Nanobody swaps against RusA

The target is the crossover junction endodeoxyribonuclease RusA, an enzyme that resolves Holliday junctions in DNA. Its site combines strand residues, a hydrophobic stretch of helix and the neighbouring loops.

Target sequence: MKQRFEIPYKPDSMNTHWRIAKNGGQYLSKAGREFRDNVQNYIKLYKYKTYEKSVKVKLDLYFADKRTRDLDNYFKGILDSFKGFLYVDDKQIDKIEATKHIGAGKNYFIIEVEELQ

Starting nanobody: QWQLVESGGGLVQAGGSLRLSCTASGFTFDILAMGWYRQTAGNEREWVAFIGIFGIPNYADSVEGRFTISRDNAKNTVYLQMNSLKPEDTAVYYCAAWAFNPRTRRTYEYWGQGTPVTVSS

Numbering runs sequentially along each chain, with no antibody scheme. The target presents Arg4, Phe5, Glu6, Tyr108 and Ile110 on strands, Tyr42 and Leu45 on helix, and Pro8, Tyr9, Tyr46, Lys47 and Lys106 in loops. All structures and binding changes here are computed, not measured. Each candidate is built on the working design, the best so far, and compared with it.

The first candidate has arginine in place of Asp30 in CDR1 and glutamate in place of Ile53 in CDR2, and versus the starting design it is predicted to bind worse. Asp30 has no steady contact, and arginine only grazes target Pro8 and Asn107. Glutamate keeps the backbone hydrogen bond to target Glu6 but gives up isoleucine's packing against Pro8. Binder Ala33 gains contact with target Tyr42, and neither swap can be blamed separately.

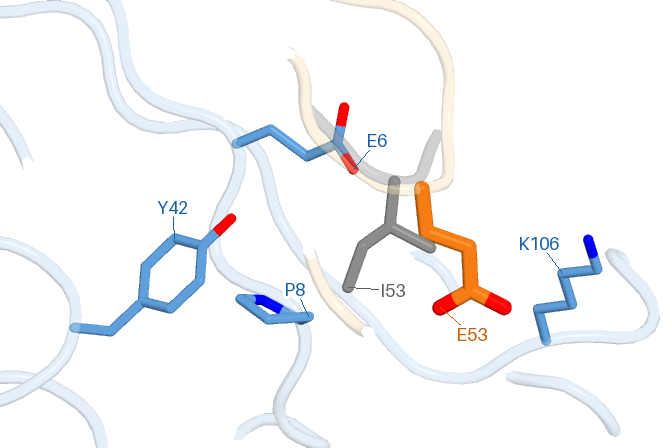
Glutamate in place of Ile53 near target Glu6 and Pro8, with the old side chain gray, the new one orange and target residues blue. These views use one predicted model apiece and draw its polar contacts as dashes; some don't hold up in repeat predictions, and the text doesn't count them.

It would seem that tyrosine in place of Phe54 and glycine in place of Asn58, both in CDR2, leave predicted affinity far lower. Phe54 lies against target Glu6, Pro8, Lys106 and Tyr108, and Asn58 against target Tyr46. The candidate cannot be placed reliably, so contacts cannot say whether the added hydroxyl or the missing side chain is responsible.

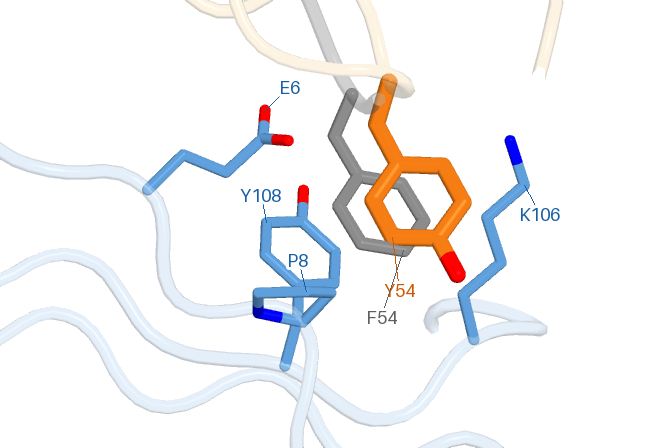
Tyrosine in place of Phe54, with target Glu6, Pro8, Lys106 and Tyr108.

With alanine in place of Pro102 in CDR3, modelled binding is weaker than for the working design. Proline only brushes target Tyr9 and Asn38, and alanine makes no lasting contact. This explains little, though proline's rigid ring may help shape the loop.

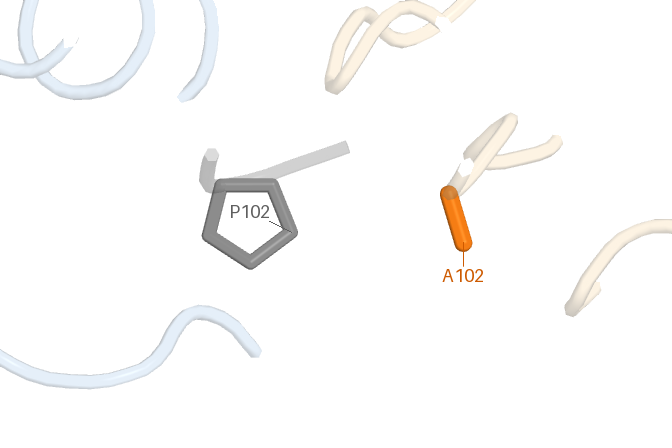
Alanine in place of Pro102, with the old binder laid onto the new pose.

Relative to the working design, leucine in place of Ile56 in CDR2 makes a better predicted binder. Both residues contact target Glu6 and hydrogen-bond to it through the backbone, but leucine trades target Ile110 for Arg4 and Phe5. Branching one carbon farther from the backbone may let it lie more closely along this strand. Leu56 is carried forward.

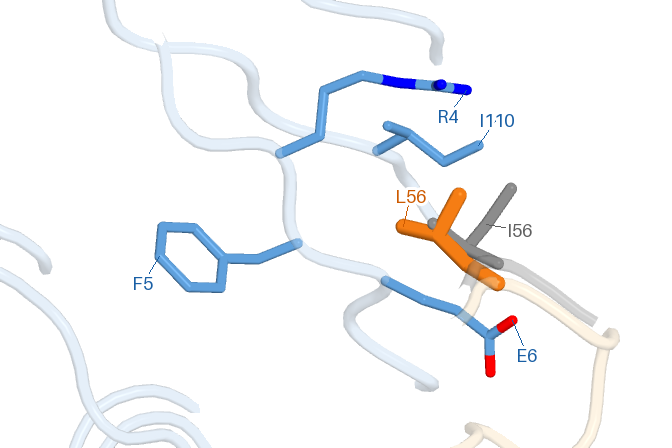
Leucine in place of Ile56, with target Arg4, Phe5, Glu6 and Ile110.

The candidate with isoleucine in place of Phe50 and glutamine in place of Asn58, both in CDR2, is predicted to bind far less strongly. Ile50 still meets target Leu45 and Tyr46. Gln58 keeps asparagine's hydrogen bond to the target's Arg4 backbone and its contact with Tyr46, and adds Phe5. Binder Phe54 loses target Pro8, which hints at a shifted loop but hardly accounts for so large a drop.

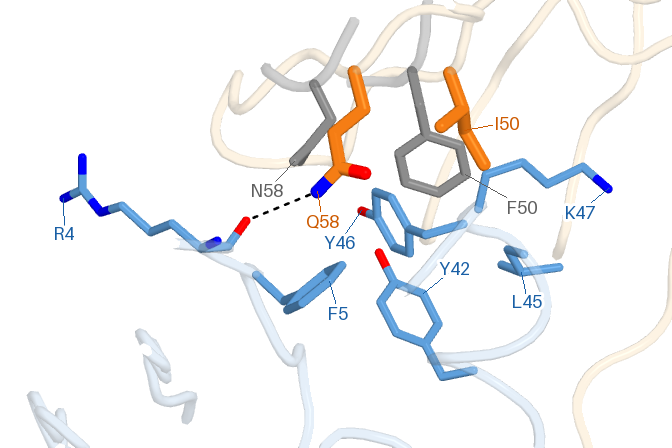
Isoleucine in place of Phe50 and glutamine in place of Asn58, with target Arg4, Phe5, Leu45 and Tyr46.

With arginine in place of Trp98 in CDR3, computed affinity is roughly maintained. Arginine rests against target Leu45 as tryptophan does, presumably through its aliphatic stem, and adds a hydrogen bond to that residue's backbone. Binder Phe100 gains target Asn41, while binder Asn58 loses its packing against target Tyr46. The changes appear to balance, and Trp98 stays.

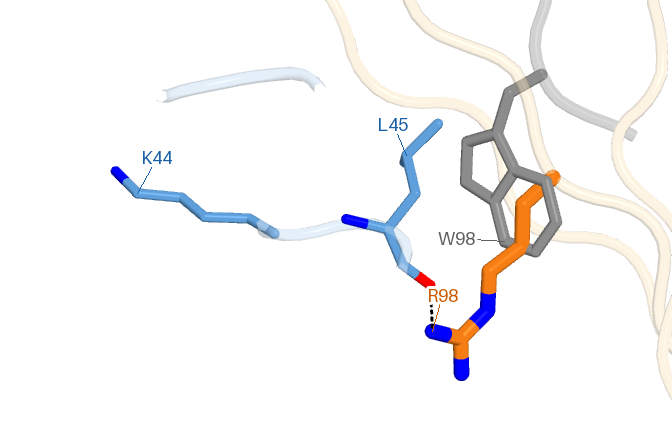
Arginine in place of Trp98, beside target Lys44 and Leu45.

Versus the working design, the candidate with leucine in place of Ala33 in CDR1 is expected to bind better. Alanine scarcely reaches target Tyr42, whereas leucine sits against Leu45 and Tyr46, probably filling spare room on this hydrophobic patch. Binder Phe50 shifts from target Leu45 to Lys47, and binder Asn58 loses target Tyr46. Binder Leu56 gains target Ile110, and binder Asp61 forms a salt bridge with target Lys49. Leu33 is kept.

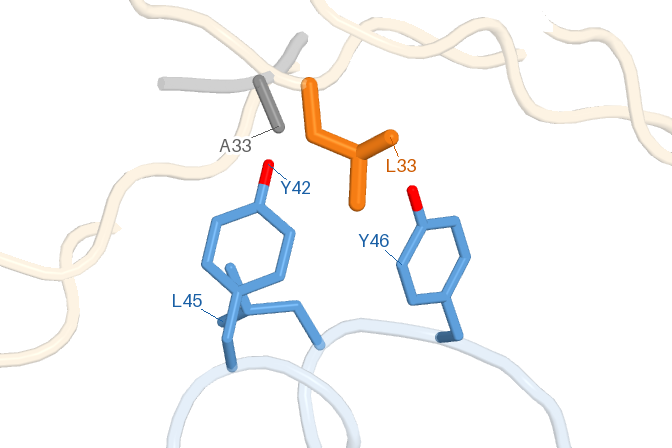
Leucine in place of Ala33, with target Tyr42, Leu45 and Tyr46.

It would seem that glutamate in place of Ile53, with asparagine in place of Phe100 in CDR3, leaves predicted affinity higher. Both positions shed packing, 53 against target Pro8 and 100 against target Asn41, though the backbone bond to Glu6 survives. Elsewhere, binder Leu32, Leu33 and Phe50 pick up target Pro8, Tyr42 and Leu45 respectively, while the recently gained contacts with target Lys47, Ile110 and Lys49 disappear. The nanobody may be settling more snugly onto the hydrophobic surface. Glutamate's earlier appearance had a different partner and background, so neither swap earns separate credit. Both enter the working design.

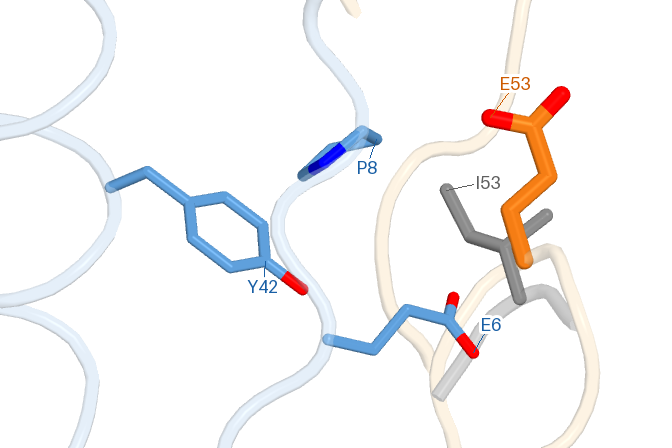
Glutamate in place of Ile53, with target Glu6, Pro8 and Tyr42.

With alanine in place of Leu33 and isoleucine in place of Leu56, modelled binding is far weaker. Leu33 covers target Tyr42, Leu45 and Tyr46, and Leu56 covers target Arg4, Phe5 and Glu6. Reverting both leaves no dependable bound arrangement, consistent with the benefit each leucine brings alone.

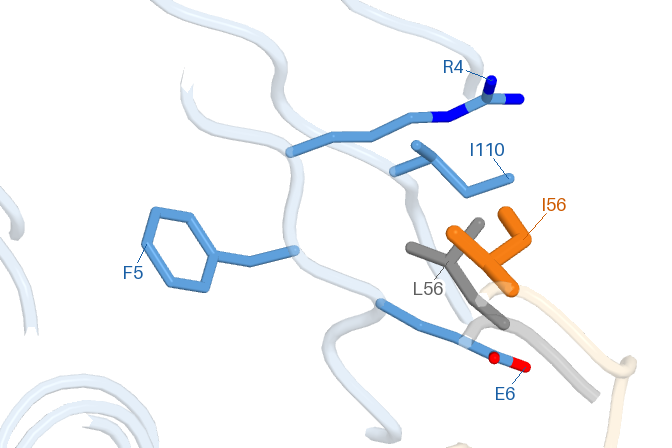
Isoleucine in place of Leu56, with target Arg4, Phe5, Glu6 and Ile110.

Relative to the working design, phenylalanine in place of Leu33 makes a far poorer predicted binder. Its position on the target is uncertain, so new contacts cannot be read. The ring is hydrophobic, but probably too bulky or rigid for leucine's space between target Tyr42, Leu45 and Tyr46.

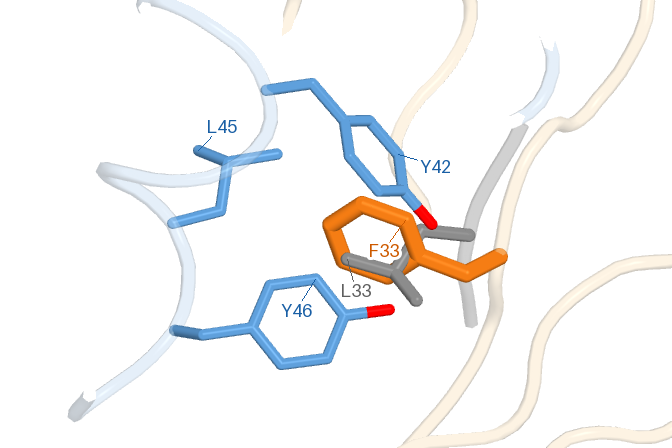
Phenylalanine in place of Leu33, laid onto the earlier pose beside target Tyr42, Leu45 and Tyr46.

The candidate with tyrosine in place of Leu33 and asparagine in place of Gly52 in CDR2 is computed to bind far less strongly. No convincing complex emerges. Tyrosine may crowd the helical patch, as suspected for phenylalanine. Gly52 lightly touches target Glu6 and Tyr42 and may have little room for a side chain, but its swap is not tested alone.

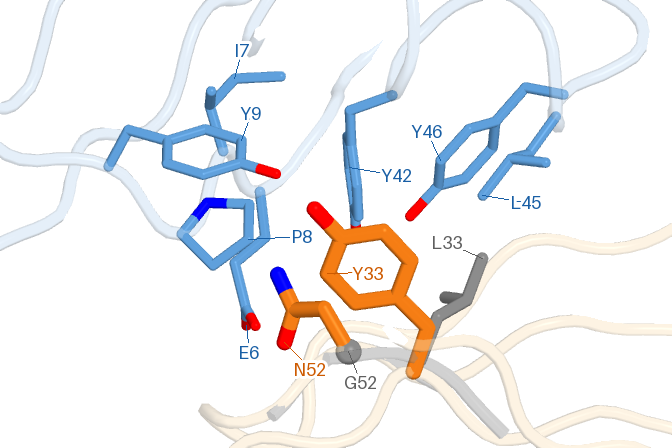
Tyrosine in place of Leu33 and asparagine in place of Gly52, laid onto the earlier pose near target Glu6, Tyr42, Leu45 and Tyr46.

With arginine in place of Leu56, predicted affinity decreases sharply. Leucine's fit along target Arg4, Phe5 and Glu6 gives way to an unresolved binding mode. A long, positive side chain may suit neither the packing nor the nearby charge of Arg4, even with Glu6 available.

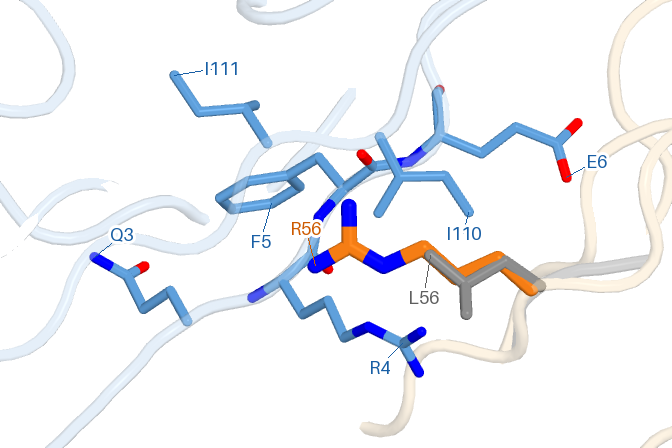
Arginine in place of Leu56, laid onto the earlier pose near target Arg4, Phe5 and Glu6.

Versus the working design, the candidate with asparagine in place of Leu56 is predicted to bind far worse. Asparagine keeps the backbone bond and packing with target Glu6 and adds hydrogen bonds to Arg4 and Glu6, but loses leucine's packing against Arg4 and Phe5. Polar groups must shed water to form such bonds, which may make them a poor trade for nonpolar contact.

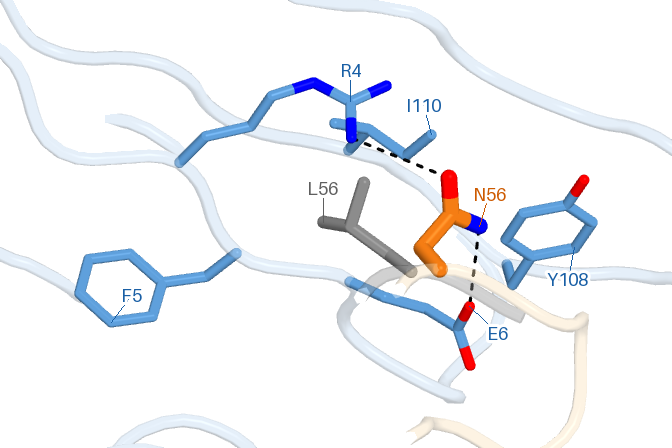
Asparagine in place of Leu56, with target Arg4, Phe5 and Glu6.

It would seem that phenylalanine in place of Asn58 leaves computed affinity far lower. The ring retains target Tyr46 and adds Phe5, and binder Asp61 regains its salt bridge to target Lys49, but binder Leu33 loses target Tyr42. The added bulk may unseat the helical patch, though the contacts alone do not explain the size of the loss.

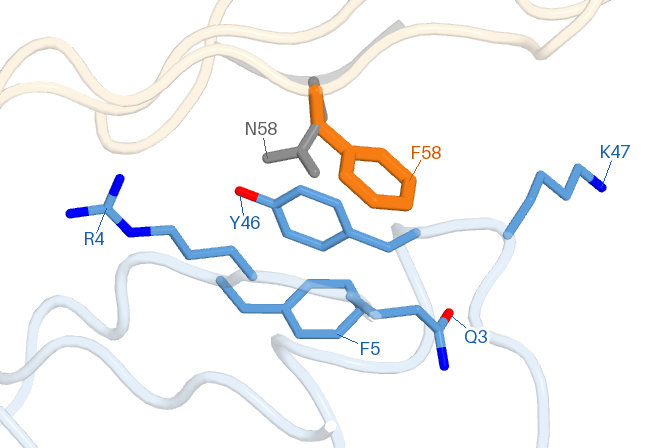
Phenylalanine in place of Asn58, with target Phe5 and Tyr46.

With phenylalanine in place of Leu32 in CDR1 and arginine in place of Phe54, modelled binding is weaker. Both positions lose target Pro8. Arg54 still lies against target Glu6, Lys106 and Tyr108, but brings a like charge close to Lys106. Binder Gly55 loses its backbone bond to target Glu6, and binder Leu33 loses target Tyr42. A new contact between binder Pro102 and target Tyr9 apparently does not compensate.

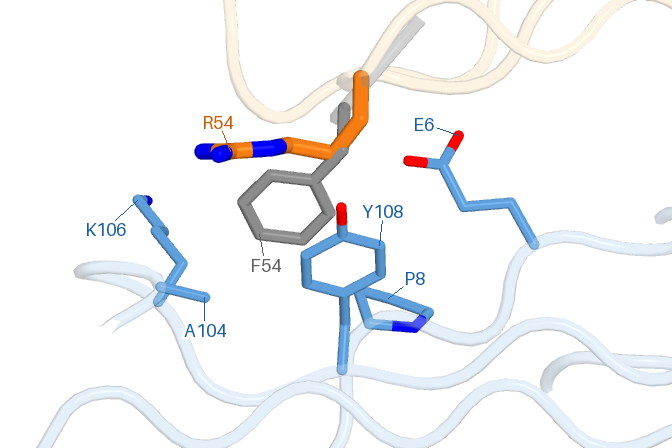
Arginine in place of Phe54, with target Glu6, Pro8, Lys106 and Tyr108.

Relative to the working design, glycine in place of Phe54 makes a far poorer predicted binder. Its backbone bond remains, but all its packing against target Glu6, Pro8, Lys106 and Tyr108 vanishes. Binder Glu53 exchanges its backbone bond to target Glu6 for a salt bridge with Lys106. This single swap suggests that the ring both covers the target and steadies CDR2.

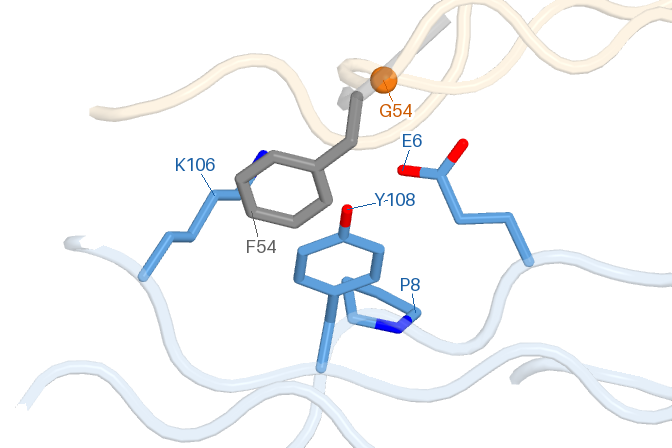
Glycine in place of Phe54, with target Glu6, Pro8, Lys106 and Tyr108.

The candidate with tryptophan in place of Glu53 and arginine in place of Phe54 is expected to bind far less strongly. Trp53 adds packing against target Pro8, Lys106 and Tyr108. Arg54 hydrogen-bonds to target Tyr108 but gives up packing against Pro8 and Lys106, and binder Gly55 again loses its backbone bond. Repulsion from target Lys106 and a distorted loop may outweigh the added contacts.

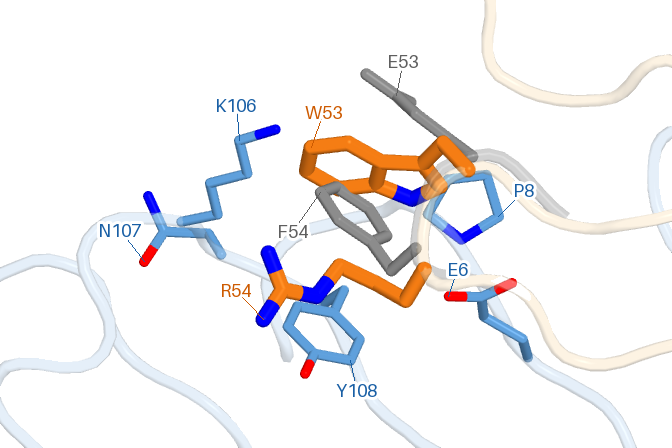
Tryptophan in place of Glu53 and arginine in place of Phe54, with target Glu6, Pro8, Lys106 and Tyr108.

With alanine in place of Leu33 and leucine in place of Trp98, predicted affinity decreases greatly. Ala33 only skims target Tyr42 and Tyr46, while Leu98 keeps target Leu45 and adds Tyr46. Binder Leu32, Trp47 and Glu53 gain target Tyr42, Tyr46 and Lys106 respectively, but binder Phe50 loses target Leu45 and binder Phe54 loses target Pro8. The neighbours seem unable to replace Leu33, although removing tryptophan may also contribute.

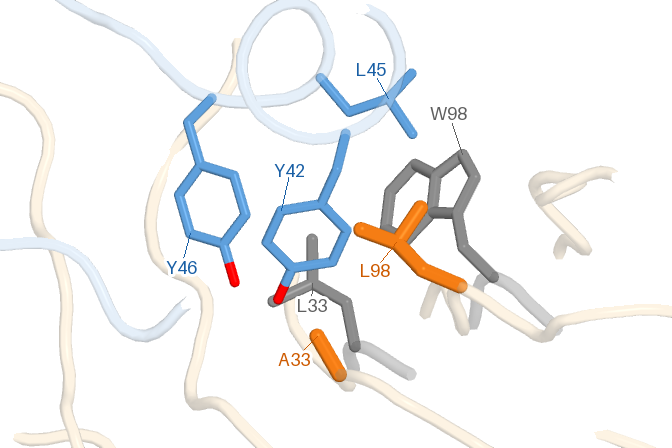
Alanine in place of Leu33 and leucine in place of Trp98, with target Tyr42, Leu45 and Tyr46.

The best design overall carries Leu33, Glu53, Leu56 and Asn100. It is predicted to bind far better than the start, with a confidently modelled interface.

Final nanobody: QWQLVESGGGLVQAGGSLRLSCTASGFTFDILLMGWYRQTAGNEREWVAFIGEFGLPNYADSVEGRFTISRDNAKNTVYLQMNSLKPEDTAVYYCAAWANNPRTRRTYEYWGQGTPVTVSS

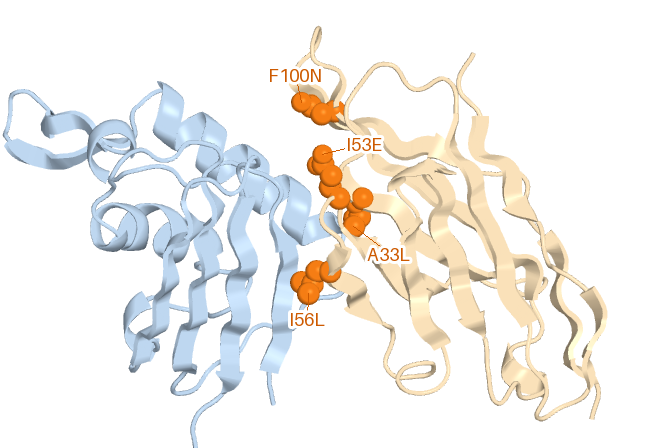
The whole final complex, target pale blue and nanobody pale orange, with side chains that differ from the start as orange spheres.

The predictions favor a binder whose residues 53 to 56 hold target Glu6 through backbone hydrogen bonds, with hydrophobic side chains fitted around them. Binder position 54 is best served by phenylalanine against target Pro8, Lys106 and Tyr108, and position 56 by leucine along target Arg4 and Phe5. The target's Tyr42, Leu45 and Tyr46 patch prefers a medium aliphatic side chain, leucine, at binder position 33, supported by Phe50, a compact Asn58 and Trp98, where arginine does about as well. Binder Leu32 and framework Trp47 complete the interface at target Pro8 and Lys47. Binder Glu53 and Asn100 are supported only as a pair, and Pro102 is preferred to alanine.

The predictions disfavor alanine or an aromatic ring at binder position 33, polar or positive side chains at 56, a bulky ring at 58 and removal of the ring at 54. Paired swaps also argue, less directly, against positive charge near target Lys106. Extra hydrogen bonds and salt bridges do not appear to repay disturbed hydrophobic packing at this site.